Antibody Fv substitutions against a cupin 2 conserved barrel domain-containing protein

Target sequence: MTAPRDLPYTITGRDLVSQIQDLRVQILTLSDGECIPWHFHSTVYDIFVCLQGITRIKTRGPDAQYFLAAGEHCTVAPNTAHEVSCQDTQGCKFVLVQGIGAHDFNLAGNAIAADNL

Starting Fv, with heavy (H:) and light (L:) chains each numbered sequentially: VH: EVQLVESGGGLVQPGGSLRLSCVASGLDFSDGRTSWVRQAPGKGLEWVSAISGSGDNTYYSDSVKGRFTISRDSSMNTLYLQMDSLRVEDTAVYFCARKRRRKELDRNKLSEAFFYWGQGTLVTVSS VL: QSVVTQPPSVSAAPGQKVTISCSGGSFNIGDYDVSWYQQLPGTAPKLLIYDDDERPSGIPDRFSGSKSGTSATLDITGLQTGDEADYYCGTKDSRRNGMVFGGGTKLTVL

In silico complex, binder last:
């Protein structure tokens, strides 16, 4: 689990399911209005599988938006900035699977890309 | 349709306490996040506090954290703001404000914007 | 610190266009959707624009919003005397899981 930087954010739950040599699996719980801020990973893919509610994942470069209901999934490649939020008034819960690579957390605000406009 | 009605404002001395209420009709507080927003006389809007639909998560601005407590009673569809250790700077009109779900190309996207506002209740903190 | 700023006042004659700016930083305006609120004298705020540029039902298209980088803009065209009000931008405060508003802009229609 990558530790938060100096920028505070809070989500309702973060449970480590398993960590073995080439695999980390977590269950994350976000309440309405909570988010994981824009960030990217240098080497790992993020695989999101929604368990409950609706989870929104936004990406930049390429720009996309995914709304995951229970059982739905998406994958974010390394070096792709993304932001994760709860899009359900009753909260959301999802599995995050990360494989081979450094499990880093690099903050990457959306405004950094837009400042050149 | 949707109405939010605040009450419980009044005149109180510094250090005193006051409890505000917000009663909803046309929506259920248990179905989503609701906030208190205040406005000091002649000043702008300031977000104060929010509570989740479940009631399990509460959020506060730095200016009120530790002094104000947001809560709700789902059986009466009523939101509360308990204000303790009041200061002159807390003098304001207090609004109950609510977001709602927004559709965008048939998607169930929630907007963080406040679609519904009450008319406010005035709290005056003065010696 | 998430400081979101607006000009304190703007003015124009009926029929003209005004532009109200809302300037912030990367961790508020830059990262999150902007909403705009109109507050007529003596009344509660009313939502004009959400998600940067969307109008709720009942808001005429002479009100429009846009965002570039860490700055958002409300444009009002065809000004009417009834548009004289205070205007606020708002966006997410991710550190407190709340909202931050700009300081407000008083529009005078002369």
């Amino acid at each position: 689990m990558t530790a938060p930087r100096d920028l505070p954010y809070t989500i309702t739950g973060r449970d480590l399911v398993s960590q073995i040599q080439d695999l980390r699996v977590q269950i994350l719980t976000l309440s309405d209005g909570e988010c994981i801020p824009w960030h990217f990973h240098s080497t790992v893919y993020d695989i999101f599988v929604c368990l409950q509610g609706i989870t929104r994942i936004k990406t930049r470069g390429p720009d996309a938006q995914y709304f995951l209901a229970a059982g739905e999934h998406c994958t974010v490649a390394p070096n792709t900035a993304h932001e994760v939020s709860c899009q359900d008034t009753q909260g959301c819960k999802f599995v995050l699977v990360q494989g081979i690579g450094a499990h880093d957390f690099n903050l990457a605000g959306n405004a950094i890309a837009a400042d050149n406009l | 349709e949707v109405q939010l009605v605040e009450s419980g404002g009044g005149l109180v001395q510094p250090g005193g306490s006051l409890r505000l209420s917000c009663v909803a009709s046309g929506l259920d507080f248990s179905d989503g996040r609701t906030s208190w927003v205040r406005q000091a006389p002649g000043k702008g809007l300031e977000w104060v506090s929010a509570i989740s639909g479940s009631g399990d998560n509460t959020y506060y601005s730095d200016s009120v954290k530790g002094r104000f407590t947001i809560s709700r009673d789902s059986s009466m569809n009523t939101l509360y703001l308990q204000m303790d250790s009041l200061r002159v700077e807390d003098t304001a009109v207090y609004f109950c404000a609510r977001k709602r779900r927004r559709k965008e190309l048939d998607r169930n996207k929630l907007s963080e914007a406040f679609f519904y506002w009450g008319q406010g209740t005035l709290v005056t903190v003065s010696s | 610190q998430s400081v979101v700023t607006q000009p304190p006042s703007v003015s124009a004659a009926p029929g003209q266009k005004v532009t109200i700016s809302c300037s912030g930083g990367s961790f508020n305006i830059g990262d999150y959707d902007v909403s705009w609120y109109q507050q007529l004298p003596g009344t509660a705020p009313k939502l004009l624009i959400y998600d940067d540029d969307e109008r709720p039902s009942g808001i005429p298209d002479r009100f429009s919003g846009s965002k570039s980088g860490t700055s958002a803009t409300l444009d009002i065209t065809g000004l009417q005397t009834g548009d004289e009000a205070d205007y606020y931008c708002g966006t997410k405060d991710s550190r407190r899981n709340g909202m931050v508003f700009g300081g407000g802009t008083k529009l005078t229609v002369l």

All structures and binding outcomes here are computational predictions, and none was measured experimentally.

1. H:D31L with L:R95W was predicted to bind far more weakly than the starting Fv, which remained the baseline. H:D31 in CDR-H1 had made a backbone hydrogen bond to target T89, and L:R95 in CDR-L3 had rested against target P8. Both substitutions exchanged a charge for a hydrophobic group, but the variant could not be placed reliably on the target, so neither could be singled out.

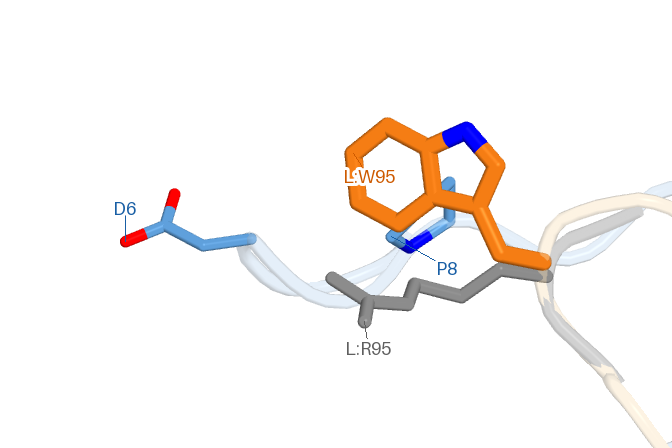
L:R95W laid onto the earlier pose near target D6 and P8, with the old side chain gray, the new one orange and target residues blue. Throughout, dashed lines are the polar contacts of just the one model drawn; a bond that most other predictions lack is treated as absent in the text.

2. H:R107P, H:L110W and L:S94W were together favored by the calculation and became the baseline. In CDR-H3, H:P107 gave up the arginine's contact with target F67 for packing and a backbone hydrogen bond at Q87. H:W110 lay against target T89, whereas the leucine had met Q87 and D88. In CDR-L3, L:S94 had only grazed target P8, but the tryptophan covered P8, Y9, P37 and L107. A broad aromatic ring plausibly suited that nonpolar patch, although its contribution was not isolated. Elsewhere, L:F27 gained contact with target G109 and L:Y32 with target W38, while H:S30 lost its hydrogen bond to target Q90.

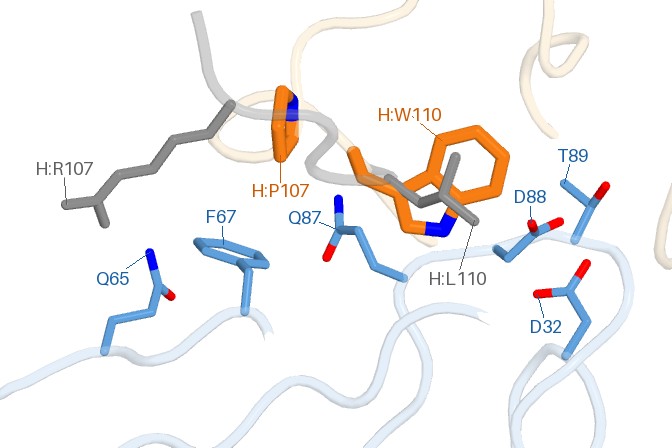
H:L110W and H:R107P with target F67, Q87, D88 and T89.

3. L:R95I was predicted to bind more weakly and was dropped. In the new baseline, the arginine only brushed target L107, and the isoleucine found no lasting partner. So small a change in contacts did not explain the loss.

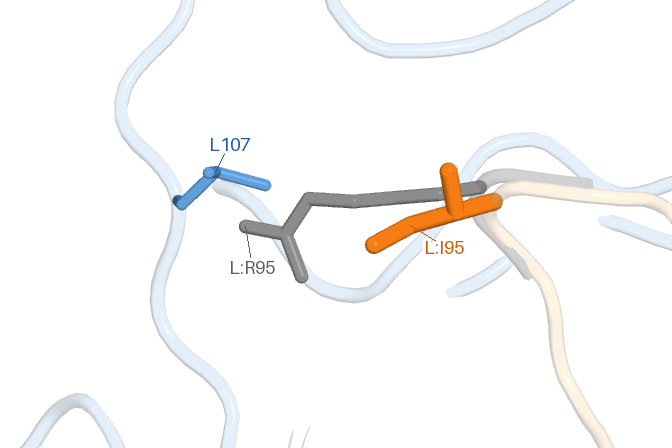
L:R95I with target L107.

4. H:D31G, H:N57Y and L:K92F were strongly disfavored as a set and were not kept. In the baseline, H:D31 made its backbone hydrogen bond to target T89, and H:N57 in CDR-H2 hydrogen-bonded to target T12 and S31. L:K92 bonded to the backbone of target G33 while lying against C35. Phenylalanine cannot replace a lysine side chain as a hydrogen bond donor, and tyrosine may have been too bulky for the asparagine's site. With no dependable pose for the variant, these remained inferences.

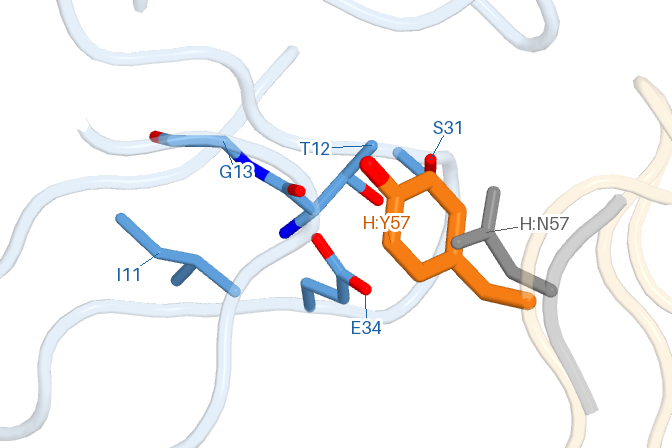
H:N57Y laid onto the earlier pose near target T12, S31 and E34.

5. Combining H:W110H, L:D31F and L:K92Y gave much weaker predicted binding, and the baseline stood. No convincing complex emerged. L:D31 in CDR-L1 had formed a salt bridge with target R60, hydrogen bonds with W38 and the N110 backbone, and packing against W38 and G109. Phenylalanine could not supply that negative charge, making it a reasonable suspect. However, the design also altered the residues meeting target T89 (H:W110) and target G33 and C35 (L:K92).

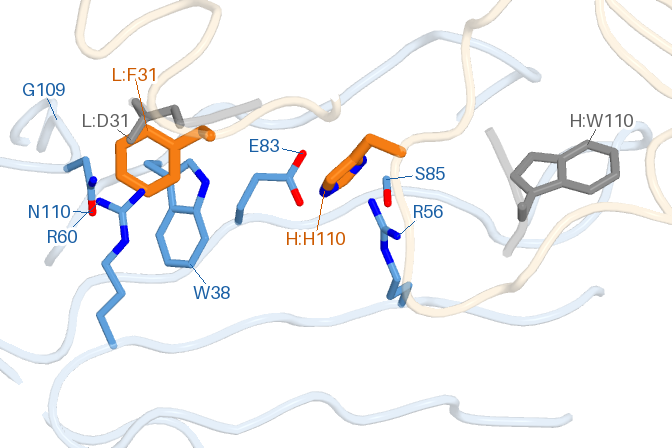
L:D31F and H:W110H laid onto the earlier pose, with target residues including W38, R56, R60 and N110.

6. L:Y32I alone was strongly disfavored by the calculation and was discarded. The CDR-L1 tyrosine had packed against target C35, W38 and E83, and with isoleucine the Fv had no well-defined placement. A shorter, branched side chain probably could not cover the surface spanned by the flat ring.

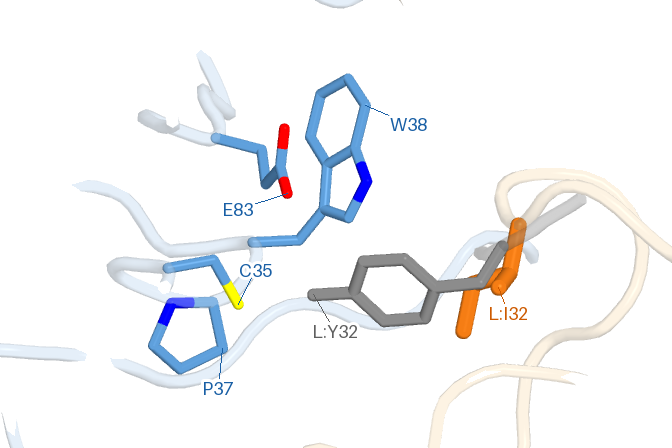
L:Y32I laid onto the earlier pose beside target C35, P37, W38 and E83.

7. L:D31G with L:R95Y was predicted to bind far more weakly, leaving the baseline unchanged. The variant's pose was unreliable. Glycine removed the carboxylate that had paired with target R60, whereas the tyrosine replaced an arginine that merely skimmed target L107. The lost salt bridge was the more obvious explanation, but design 3 had shown that replacing L:R95 could carry its own cost.

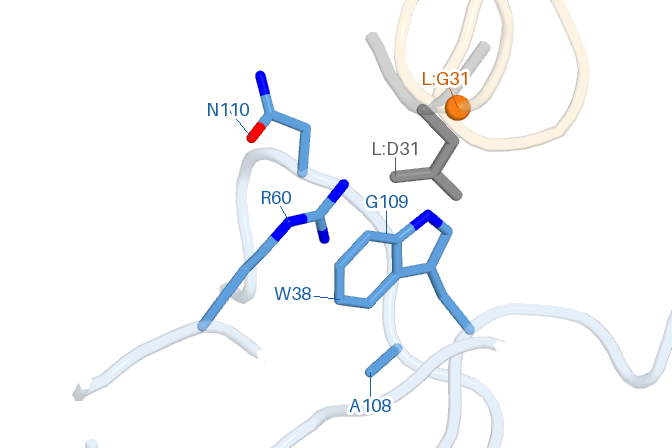
L:D31G laid onto the earlier pose near target W38, R60, G109 and N110.

8. L:S26G with L:R95S was heavily disfavored and set aside, with no trustworthy bound arrangement. L:S26 had lain against target G109 and shared a main-chain hydrogen bond with N110. Glycine retains the atoms for that bond, but its flexibility may have loosened CDR-L1. The loss of L:R95 may also have contributed, despite its marginal contact with target L107.

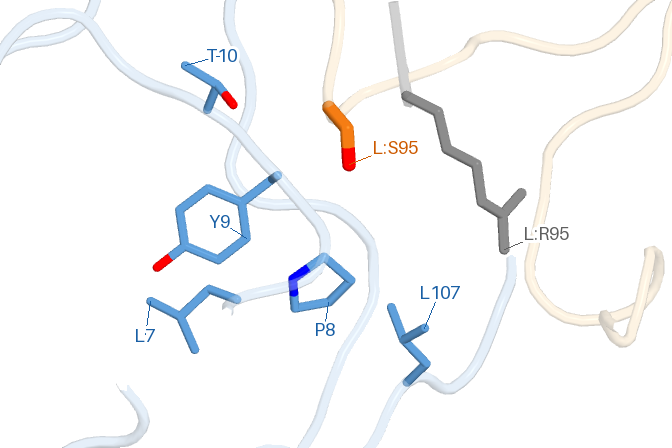
L:R95S with target L7, P8, Y9, T10 and L107.

9. H:W110H on its own was predicted to bind more tightly and became the baseline. The tryptophan had packed against target T89, while the histidine only lightly touched C86 and Q87, so the contacts did not account for the gain. A smaller, more polar ring may have been easier to accommodate beside this polar loop. The result also suggested that the light-chain substitutions had driven the loss in design 5.

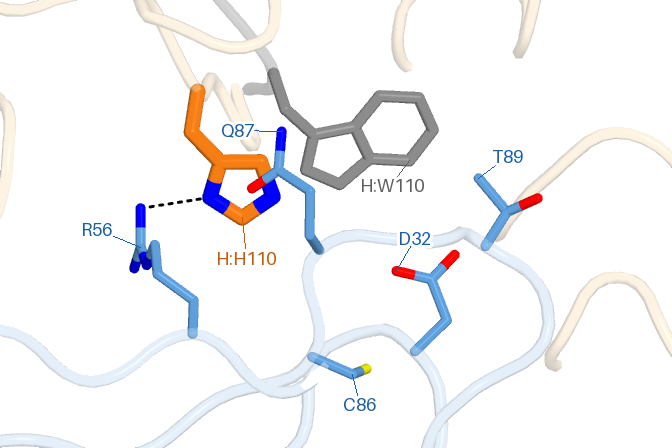
H:W110H with target D32, R56, C86, Q87 and T89.

10. H:N57D with L:W94I was disfavored and not carried forward. H:D57 kept the asparagine's hydrogen bonds to target T12 and S31. L:I94, however, met target C35 instead of the P8, Y9, P37 and L107 patch. L:Y32 also lost contact with target E83, and L:K92 with target C35. Uncovering the patch was a likely cost, although a new negative charge near target E34 could also have mattered.

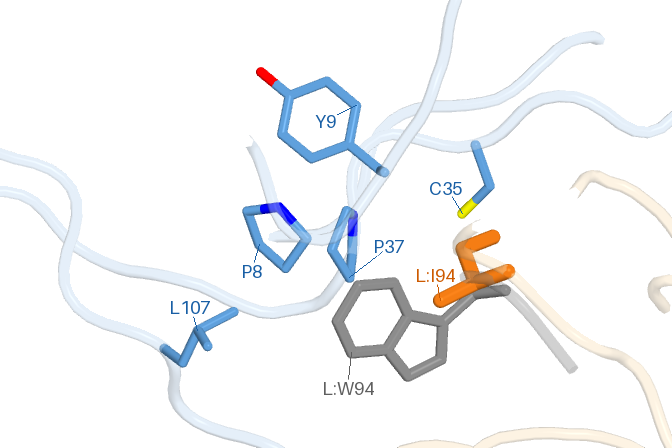
L:W94I with target P8, Y9, C35, P37 and L107.

11. H:D31T left predicted binding about the same, so the baseline kept its aspartate. That residue by now only grazed target T89, and the threonine made a backbone hydrogen bond to it. Recovering this bond brought no evident advantage.

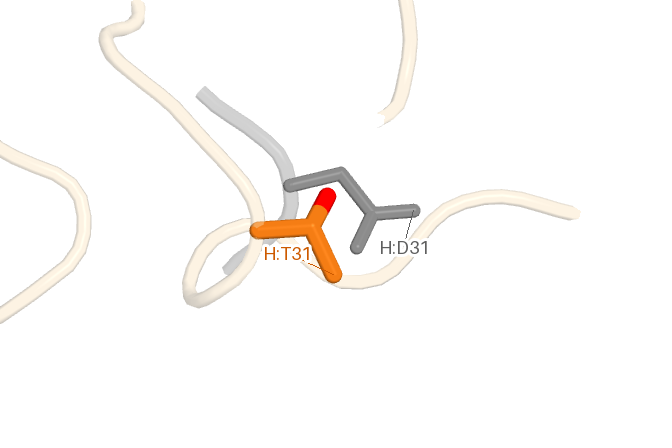
H:D31T, with no target residue close enough to be drawn.

12. H:D106M was neither favored nor disfavored, and it was not adopted. The CDR-H3 aspartate had made glancing contact with target Q87, and the methionine made none consistently. Tolerance of such different chemistry suggested that this side chain contributed little to the interface.

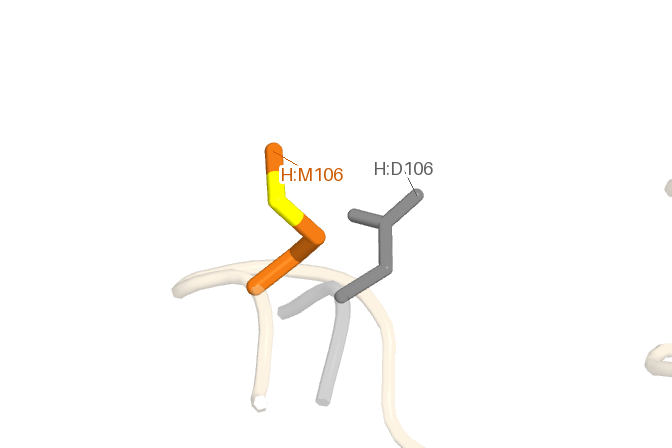
H:D106M, with no target residue within drawing range.

13. H:T34S, H:P107R and L:W94S together were predicted to bind much more weakly, and the baseline held. Neither H:T34 nor H:S34 steadily engaged the target, and H:R107 retained the proline's backbone hydrogen bond to target Q87. The clearest change was at L:S94, which only skimmed target P8, Y9, C35 and P37. This again pointed to the tryptophan's packing, although removing the proline could also have relaxed CDR-H3.

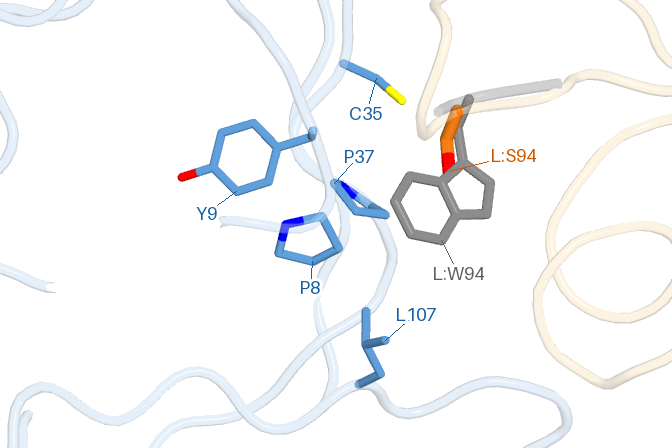
L:W94S with target P8, Y9, C35, P37 and L107.

14. H:S52P with H:N108R was favored by the calculation, and both entered the baseline. Neither original residue had held a steady contact. H:P52 in CDR-H2 now sat against target S31, and H:R108 in CDR-H3 reached target F67, where arginine's length and flat cationic end plausibly suited the aromatic ring. Nearby hydrogen bonds also shifted: H:D56 gained one to target S31, H:N57 switched from target S31 to E34, and H:R33 traded its backbone bond to target D32 for packing. The gain could not be assigned to either substitution alone.

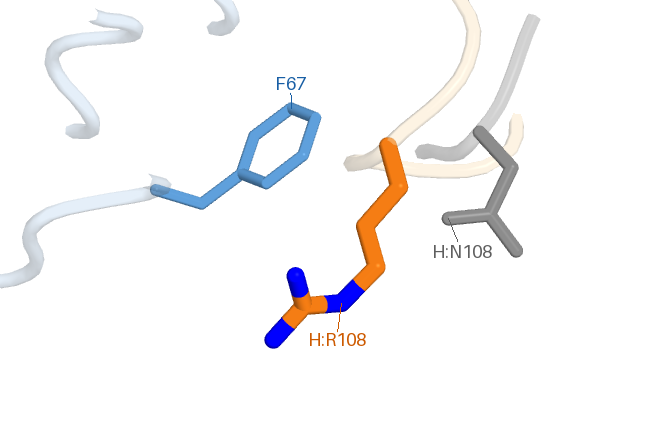
H:N108R beside target F67, with the old binder laid onto the new pose.

15. H:H110F, L:G30R and L:W94S weakened predicted binding and were not kept. In this baseline, H:H110 packed against target Q87 and D88 and hydrogen-bonded to the Q87 backbone. Phenylalanine extended the packing to target T89 but lost the bond. L:G30 had made a backbone hydrogen bond to target N110, whereas the arginine brought positive charge close to target R60, and L:D31 also lost its bond to target N110. L:S94 retained only faint contact with target C35 and P37. Any of these changes could have contributed.

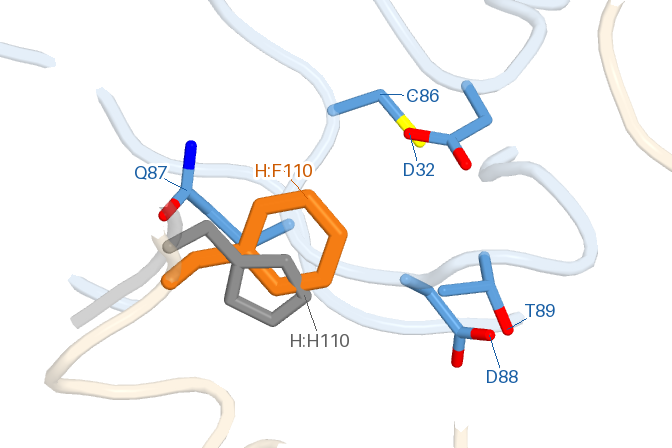
H:H110F with target D32, C86, Q87, D88 and T89.

The best overall was design 14, which was predicted to bind far more tightly than the starting Fv and had a confidently modelled interface. It carried H:S52P, H:R107P, H:N108R, H:L110H and L:S94W.

Final sequence: VH: EVQLVESGGGLVQPGGSLRLSCVASGLDFSDGRTSWVRQAPGKGLEWVSAIPGSGDNTYYSDSVKGRFTISRDSSMNTLYLQMDSLRVEDTAVYFCARKRRRKELDPRKHSEAFFYWGQGTLVTVSS VL: QSVVTQPPSVSAAPGQKVTISCSGGSFNIGDYDVSWYQQLPGTAPKLLIYDDDERPSGIPDRFSGSKSGTSATLDITGLQTGDEADYYCGTKDWRRNGMVFGGGTKLTVL

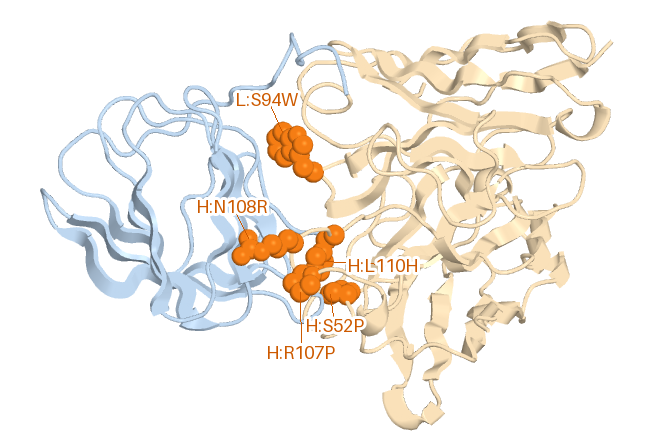
The final complex, with the target pale blue, the binder pale orange and side chains that differ from the start as orange spheres.

On the light chain, the predictions favored a large aromatic at L:94 over target P8, Y9, P37 and L107, and tyrosine at L:32 against target C35 and E83. They also favored keeping the acidic L:D31 opposite target R60, the donor L:K92 at the target G33 backbone, and L:S26 and L:G30 beside target N110. Of these, only L:Y32 was tested alone.

On the heavy chain, the favored design met polar target loops with polar side chains: H:D56, H:N57 and H:Y59 around target T12, S31 and E34, and the basic H:K99 and H:R102 at target D32 and D88. Histidine was preferred to tryptophan at H:110. Prolines at H:52 and H:107, and an arginine at H:108 reaching target F67, were favored within combinations, while H:31 and H:106 each tolerated a single substitution without gain.

The predictions argued against shrinking the aromatics at L:32 and L:94, removing the charges at L:31 or L:92, or placing a positive charge beside target R60. Every design that replaced L:R95 was also disfavored, so sparse contact alone did not mark a position as free to change.